Interviewer: What surface of the target does the binder cover?

Designer: A patch of two helices and a neighbouring strand and loop on a response regulator transcription factor from Bacillota, possibly just one domain of it. The binder is an antibody Fv. All structures and binding effects here are inferred by computation, not measured.

Interviewer: The target sequence is: MINILIVEDEKNISELIKINLTDSGYHCICAYDGGAAAEMIDSGSFDLILLDIMLPVINGYELLEYIRPRDIPVICITARAGVEDRVKGLKLGADDYLVKPFEIVELLARVESVLRRNKKSDRFHEIADPRIN

The starting design is: VH: QVQLQESGAEVMKPGASVKISCKATGYTFTNYPMEWMKQRPGGGLEYIGEIQSLVGVTYYNEKFKGKATFTADTSSNTAYMQLSSLTSEDSAVYYCAREDQGLDYWGQGTTLTVSS VL: DIELTQSPATLSVTPGDSVSLSCRASQSIQPLLHWYQQKSHEPPRLLIKYASTLESGIPSRFSGSGSGTDFTLSINSVETEDFGMYFCGQSSSLSETFGGGTKLEIK

The predicted pose of the binder on its target:
Amino acid sequence: MINILIVEDEKNISELIKINLTDSGYHCICAYDGGAAAEMIDSGSFDLILLDIMLPVINGYELLEYIRPRDIPVICITARAGVEDRVKGLKLGADDYLVKPFEIVELLARVESVLRRNKKSDRFHEIADPRIN
Amino acid sequence: QVQLQESGAEVMKPGASVKISCKATGYTFTNYPMEWMKQRPGGGLEYIGEIQSLVGVTYYNEKFKGKATFTADTSSNTAYMQLSSLTSEDSAVYYCAREDQGLDYWGQGTTLTVSS
Amino acid sequence: DIELTQSPATLSVTPGDSVSLSCRASQSIQPLLHWYQQKSHEPPRLLIKYASTLESGIPSRFSGSGSGTDFTLSINSVETEDFGMYFCGQSSSLSETFGGGTKLEIK
């Protein structure tokens, strides 16, 4: 079972991401702020983190630095499209970067791609369906 | 099969505290939030808040901050709600429910009566 | 808080009639609205999730529609076991809310 942590303070966005990933066979846990996310990262076992850089209160880049030594793949999702922000996220160890608004099919493709590169998409039964363990 | 079993009905005096339990079976307890709701006689449902039992992260509806406190025991797959400083306004049926794309499984309800 | 307004408050029908129940949100909640049925002395039961997706085990005479702020639950050919209370609930915000309910009763 692939476990994905979704860090997004806008619950409606978090829920829409969760719906689509769950439909693709992933298990999702949502954190609505950086503090909750840090606690979940410390206590849980995640194969991928989807991180909104524009979190209130806690700087999303600080959370990315917190994640870095744990060797968990991260896709940053944010409304900030600037090259400077994307470069900063990638330098801090993000595995991919996705700008809002985004198409759900693009998100799913990037999740699959990042998991494959980090050997998180276990292939017990060919490449038919990574949602089934 | 998924089942949520709440503790039995309670009769309490004003000013007391009560702790309602919700034992979960049939699924991985820490994978889903547990939500709590209040329903007064003839009334609609009120959302009290939730606990994400993986690490005990909680969110409370502002109306219930200071009134309700959530805990969870992952070794027994049991969620708890404590209500403090009880008044007659707390007399209601209290539900736990699992959140999984809506509230897909509900406890049977715990009736709380607060009377002097 | 996002207010959900259900109408009508009471709907009196004869078994076999088809009915529609309304839920209006005070702001857009996209499809993050759910419908619940509550029979006397029972907990609520999830009928429809995300405005229009029928929950497993719920009869196909139930359907949901709408998005944004206006949502409808439809019951095609009401059966005697359908009488009871119906609530909408939203999960678009951390402060979840429910509508006041529509009572479906026998005429």

Numbering is sequential along each chain, with HC and LC marking the binder's heavy and light chains. Each trial builds on the best design so far, the parent. What does LC Ser92Asp do?

Designer: It is predicted to be severely damaging. LC Ser92, in CDR-L3, makes a backbone-to-backbone hydrogen bond with target Asn12, and with aspartate the complex cannot be modelled reliably. A backbone bond can still constrain the side chain, and there may be no place for a carboxylate so close to the target.

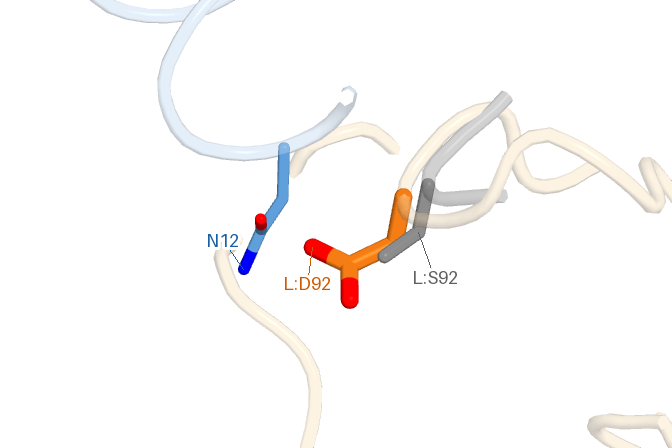
LC Ser92Asp beside target Asn12, with the old side chain gray, the new one orange and target residues blue. Only one of the repeated predictions is pictured each time, with dashes for its possible hydrogen bonds; only those that persist from model to model count as bonds in the text.

Interviewer: What about LC Leu94Ile?

Designer: Predicted binding is essentially unchanged, so the parent stays. Either isomer at this CDR-L3 position rests against target Lys11 and Tyr32. LC Pro31 picks up a contact with target Leu16, without evident benefit.

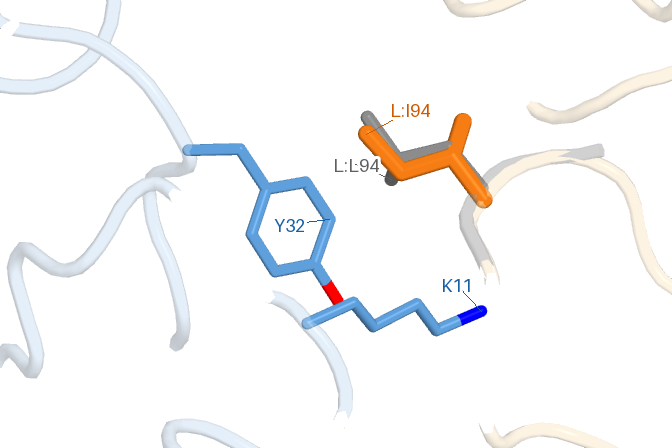
LC Leu94Ile with target Lys11 and Tyr32.

Interviewer: And LC Leu32His?

Designer: Predicted binding is greatly reduced. The CDR-L1 leucine lies against target Asn12 and Glu15, whereas histidine leaves the binder's placement uncertain. A rigid, polar ring may be a poor substitute for leucine along this helix.

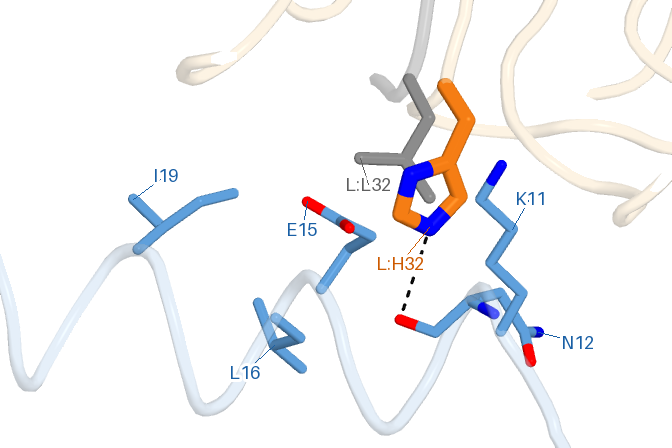
LC Leu32His with target Asn12, Glu15, Leu16 and Ile19.

Interviewer: How does HC Val57Tyr fare?

Designer: It is inferior to the parent by the score. Valine, in CDR-H2, touches target Ala36, and tyrosine reaches target Met40 as well. The added contact does not explain the decline, though the large ring may be awkward to accommodate.

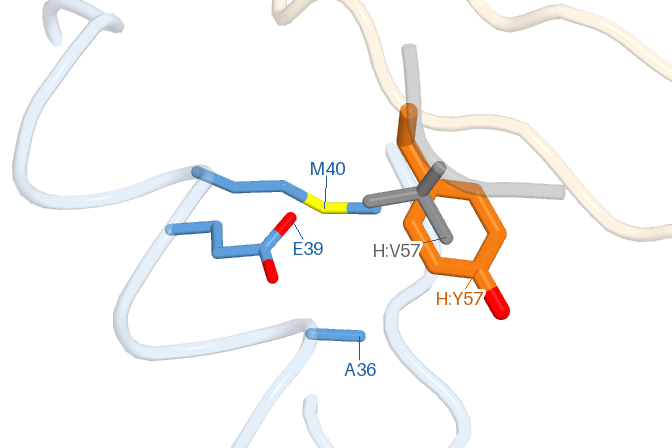
HC Val57Tyr with target Ala36, Glu39 and Met40.

Interviewer: What happens with LC Leu32Val?

Designer: This replacement is predicted to be highly damaging. Leucine's packing against target Asn12 and Glu15 gives way to a complex with no dependable arrangement. Valine is also nonpolar, but it is shorter and branches nearer the backbone, which suggests that reach and shape matter here.

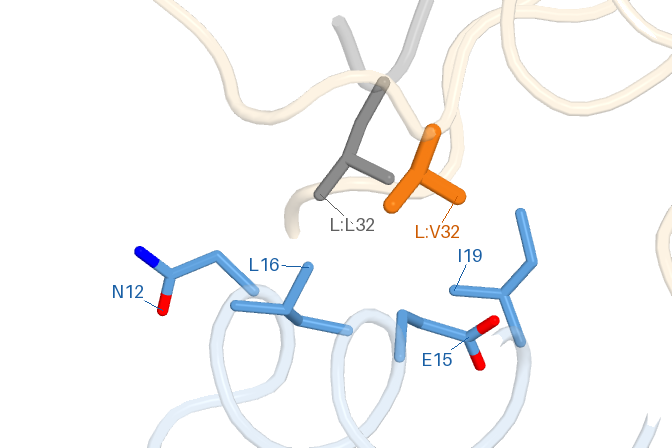
LC Leu32Val with target Asn12, Glu15, Leu16 and Ile19.

Interviewer: What does HC Gln101Thr do?

Designer: Predicted binding is improved, and this becomes the parent. The CDR-H3 glutamine only grazes target Ile19, Thr22 and Asp23, while threonine settles against Ile19. LC Pro31 also gains contact with target Leu16. A compact side chain bearing a methyl group plausibly suits this nonpolar spot better than a long, flexible amide.

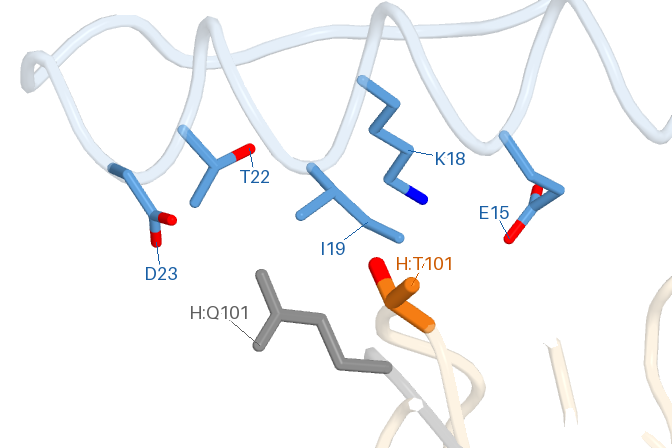
HC Gln101Thr with target Ile19, Thr22 and Asp23.

Interviewer: And LC Ser91Val?

Designer: It is predicted to be tolerated, with no real gain, so serine stays. In CDR-L3, serine scarcely reaches target Lys11 and Glu15, and valine packs against Glu15. Elsewhere, HC Leu54 meets target Ser43, HC Thr101 meets target Thr22, and HC Asp100 forms a backbone hydrogen bond to target Lys18. More contacts need not make a better design.

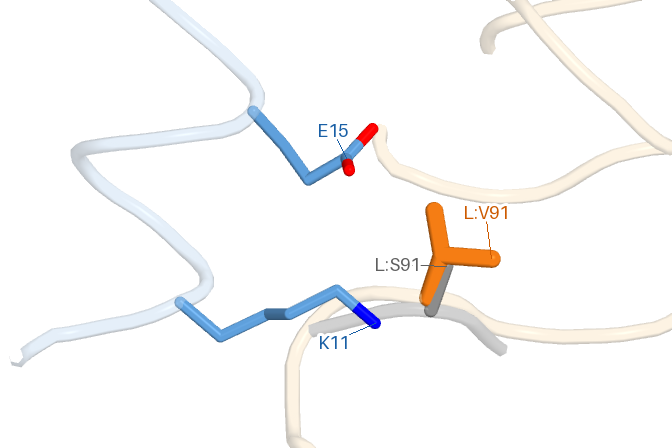
LC Ser91Val with target Lys11 and Glu15.

Interviewer: What comes of HC Val55Ile?

Designer: Predicted binding is reduced. This CDR-H2 valine sits against target Glu39 and Met40. Isoleucine keeps both and extends to target Ala36, but HC Val57 loses its own contact there. The extra carbon may simply displace a well-placed neighbour.

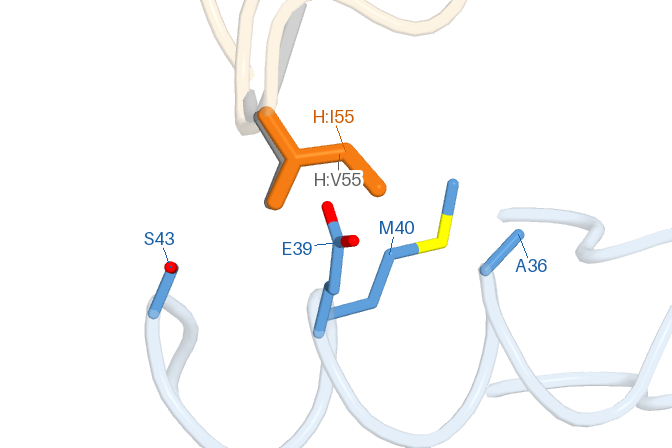
HC Val55Ile with target Ala36, Glu39, Met40 and Ser43.

Interviewer: How about HC Asn31Gly?

Designer: It is superior by the score and is carried forward. Asparagine, in CDR-H1, leans on target His27 and makes a backbone hydrogen bond to it. Glycine keeps only the bond. Lost packing does not explain a gain, but glycine's conformational freedom might let the loop hold that bond with less strain.

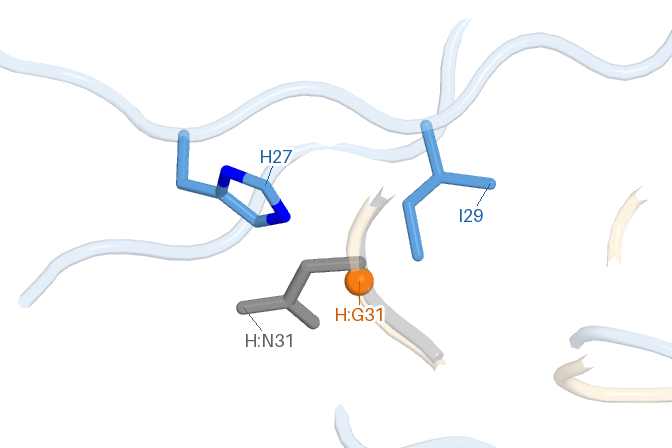
HC Asn31Gly with target His27 and Ile29.

Interviewer: What is the effect of LC Thr53Arg?

Designer: Predicted binding is about the same, and the parent stands. Threonine in CDR-L2 has no consistent contact with the target, while arginine forms a salt bridge with target Asp23. The cost of shedding water and immobilising a long side chain may cancel the attraction.

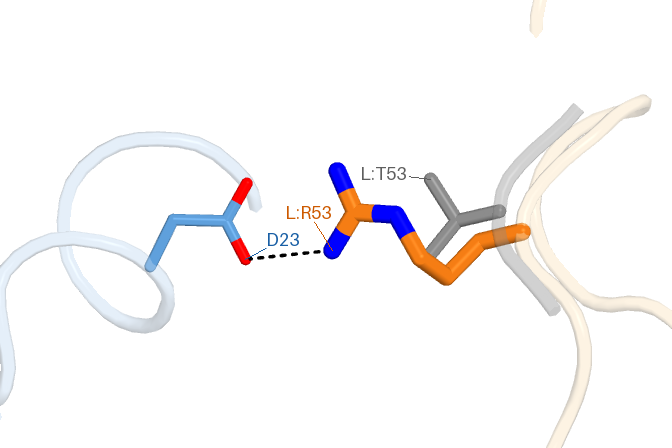
LC Thr53Arg with target Asp23.

Interviewer: And LC Leu32Thr?

Designer: It is predicted to be damaging. In this parent, leucine spans target Asn12, Glu15 and Leu16. Threonine retains only Glu15, and LC Tyr50 loses a hydrogen bond to target Asp23. Together with histidine and valine, this points to a need for leucine's combination of length, shape and nonpolar surface.

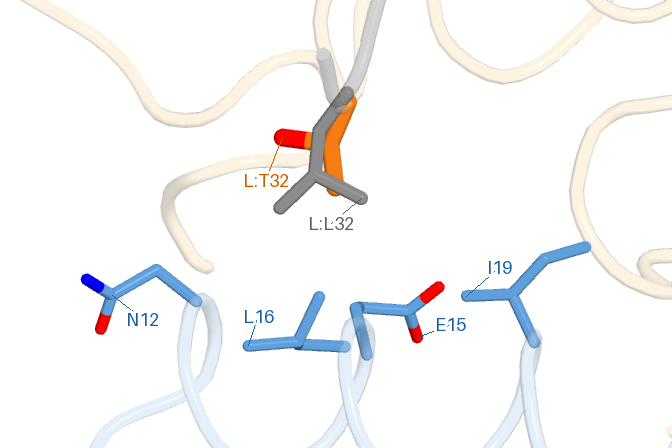
LC Leu32Thr with target Asn12, Glu15, Leu16 and Ile19.

Interviewer: What does LC Ser91Val do on the current parent?

Designer: Again it is level by the score and is not kept. Valine turns serine's glancing approach to target Glu15 into packing, HC Asp100 gains a backbone hydrogen bond to target Lys18, and LC Tyr50 switches its hydrogen bond from target Asp23 to Glu15. HC Thr101, however, comes away from target Ile19, so gains and losses may balance.

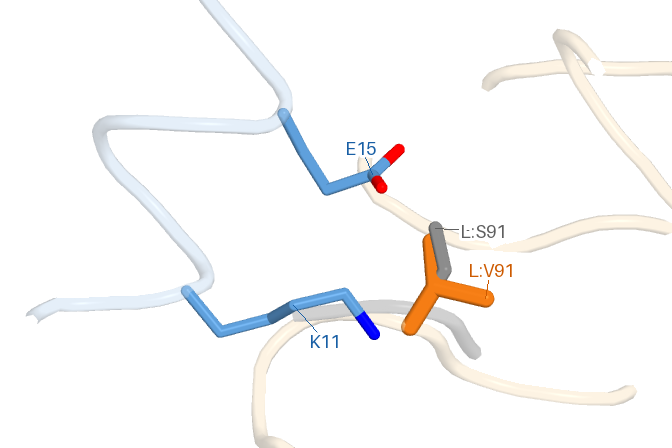
LC Ser91Val beside target Lys11 and Glu15.

Interviewer: How does HC Leu54Ile compare?

Designer: It is predicted to be tolerated but offers no advantage, so leucine remains. From CDR-H2, leucine covers target Met40, Ser43 and Gly44, while isoleucine touches only Met40. The other contacts probably contribute little.

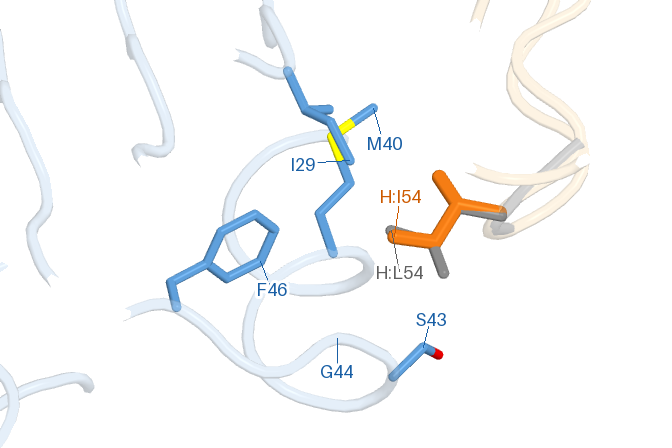
HC Leu54Ile with target Met40, Ser43 and Gly44.

Interviewer: What about LC Leu94Arg?

Designer: This replacement is predicted to be advantageous and joins the parent. Arginine lies against target Lys11 and Tyr32 just as leucine does, so the contacts alone do not explain it. Its long stem can preserve nonpolar packing, and its flat, charged tip might interact with the tyrosine ring or with water in ways leucine and isoleucine cannot.

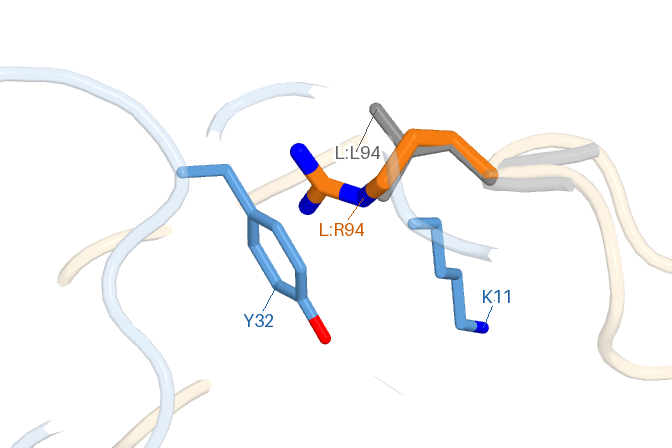
LC Leu94Arg with target Lys11 and Tyr32.

Interviewer: And LC Ser91Asn?

Designer: Predicted binding is effectively unchanged, and serine is retained. Where serine only brushes target Lys11 and Glu15, asparagine packs against Glu15 and hydrogen-bonds to it. Meanwhile the positive charge of LC Arg94 comes close to that of target Lys11, which may offset the new bond.

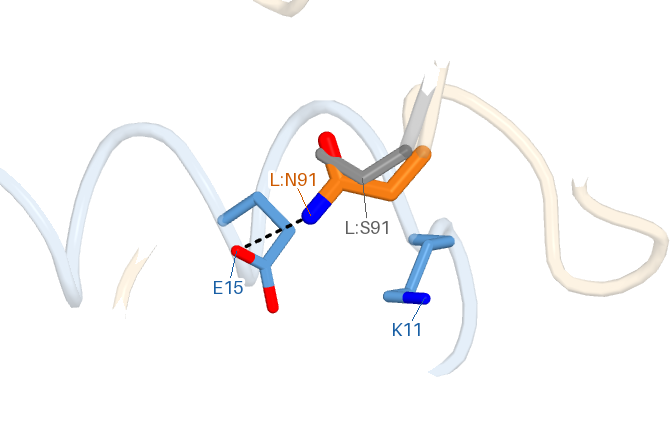
LC Ser91Asn with target Lys11 and Glu15.

Interviewer: Which design is best overall?

Designer: The one carrying HC Asn31Gly + HC Gln101Thr + LC Leu94Arg. It is far superior to the start by the score, and its interface is predicted with confidence.

Its sequence is: VH: QVQLQESGAEVMKPGASVKISCKATGYTFTGYPMEWMKQRPGGGLEYIGEIQSLVGVTYYNEKFKGKATFTADTSSNTAYMQLSSLTSEDSAVYYCAREDTGLDYWGQGTTLTVSS VL: DIELTQSPATLSVTPGDSVSLSCRASQSIQPLLHWYQQKSHEPPRLLIKYASTLESGIPSRFSGSGSGTDFTLSINSVETEDFGMYFCGQSSSRSETFGGGTKLEIK

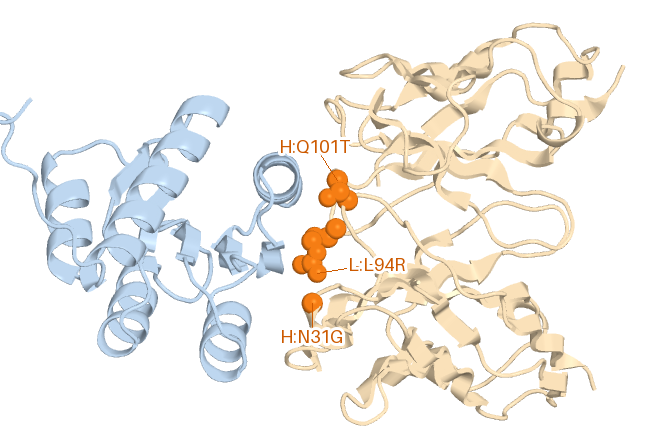
The whole final complex, with the target pale blue, the binder pale orange and side chains that differ from the start as orange spheres.

Interviewer: What does this target want from a binder?

Designer: Along the target helix from Lys11 to Asp23, the predictions favor closely fitted packing: leucine at LC 32, LC Pro31 against target Leu16, and a compact threonine at HC 101 joining LC Tyr50 on target Ile19. Salt bridges link LC Glu96 to target Lys11 and HC Glu99 to target Lys18, although no trial tests them. Beside target Lys11 and Tyr32, arginine is preferred at LC 94.

Where the binder's backbone makes the hydrogen bond, small uncharged residues are favored: serine at LC 92 for target Asn12, and glycine at HC 31 for target His27. HC Gln52 bonds to the backbone of target Cys30. Over target Ala36, Glu39 and Met40, the predictions favor valines at HC 55 and 57, with either leucine or isoleucine at HC 54.

They argue against enlarging those valines, putting aspartate at LC 92, or exchanging LC Leu32 for histidine or a shorter branched residue. Extra contacts from LC 53 or LC 91, even a salt bridge or a hydrogen bond, bring no predicted gain.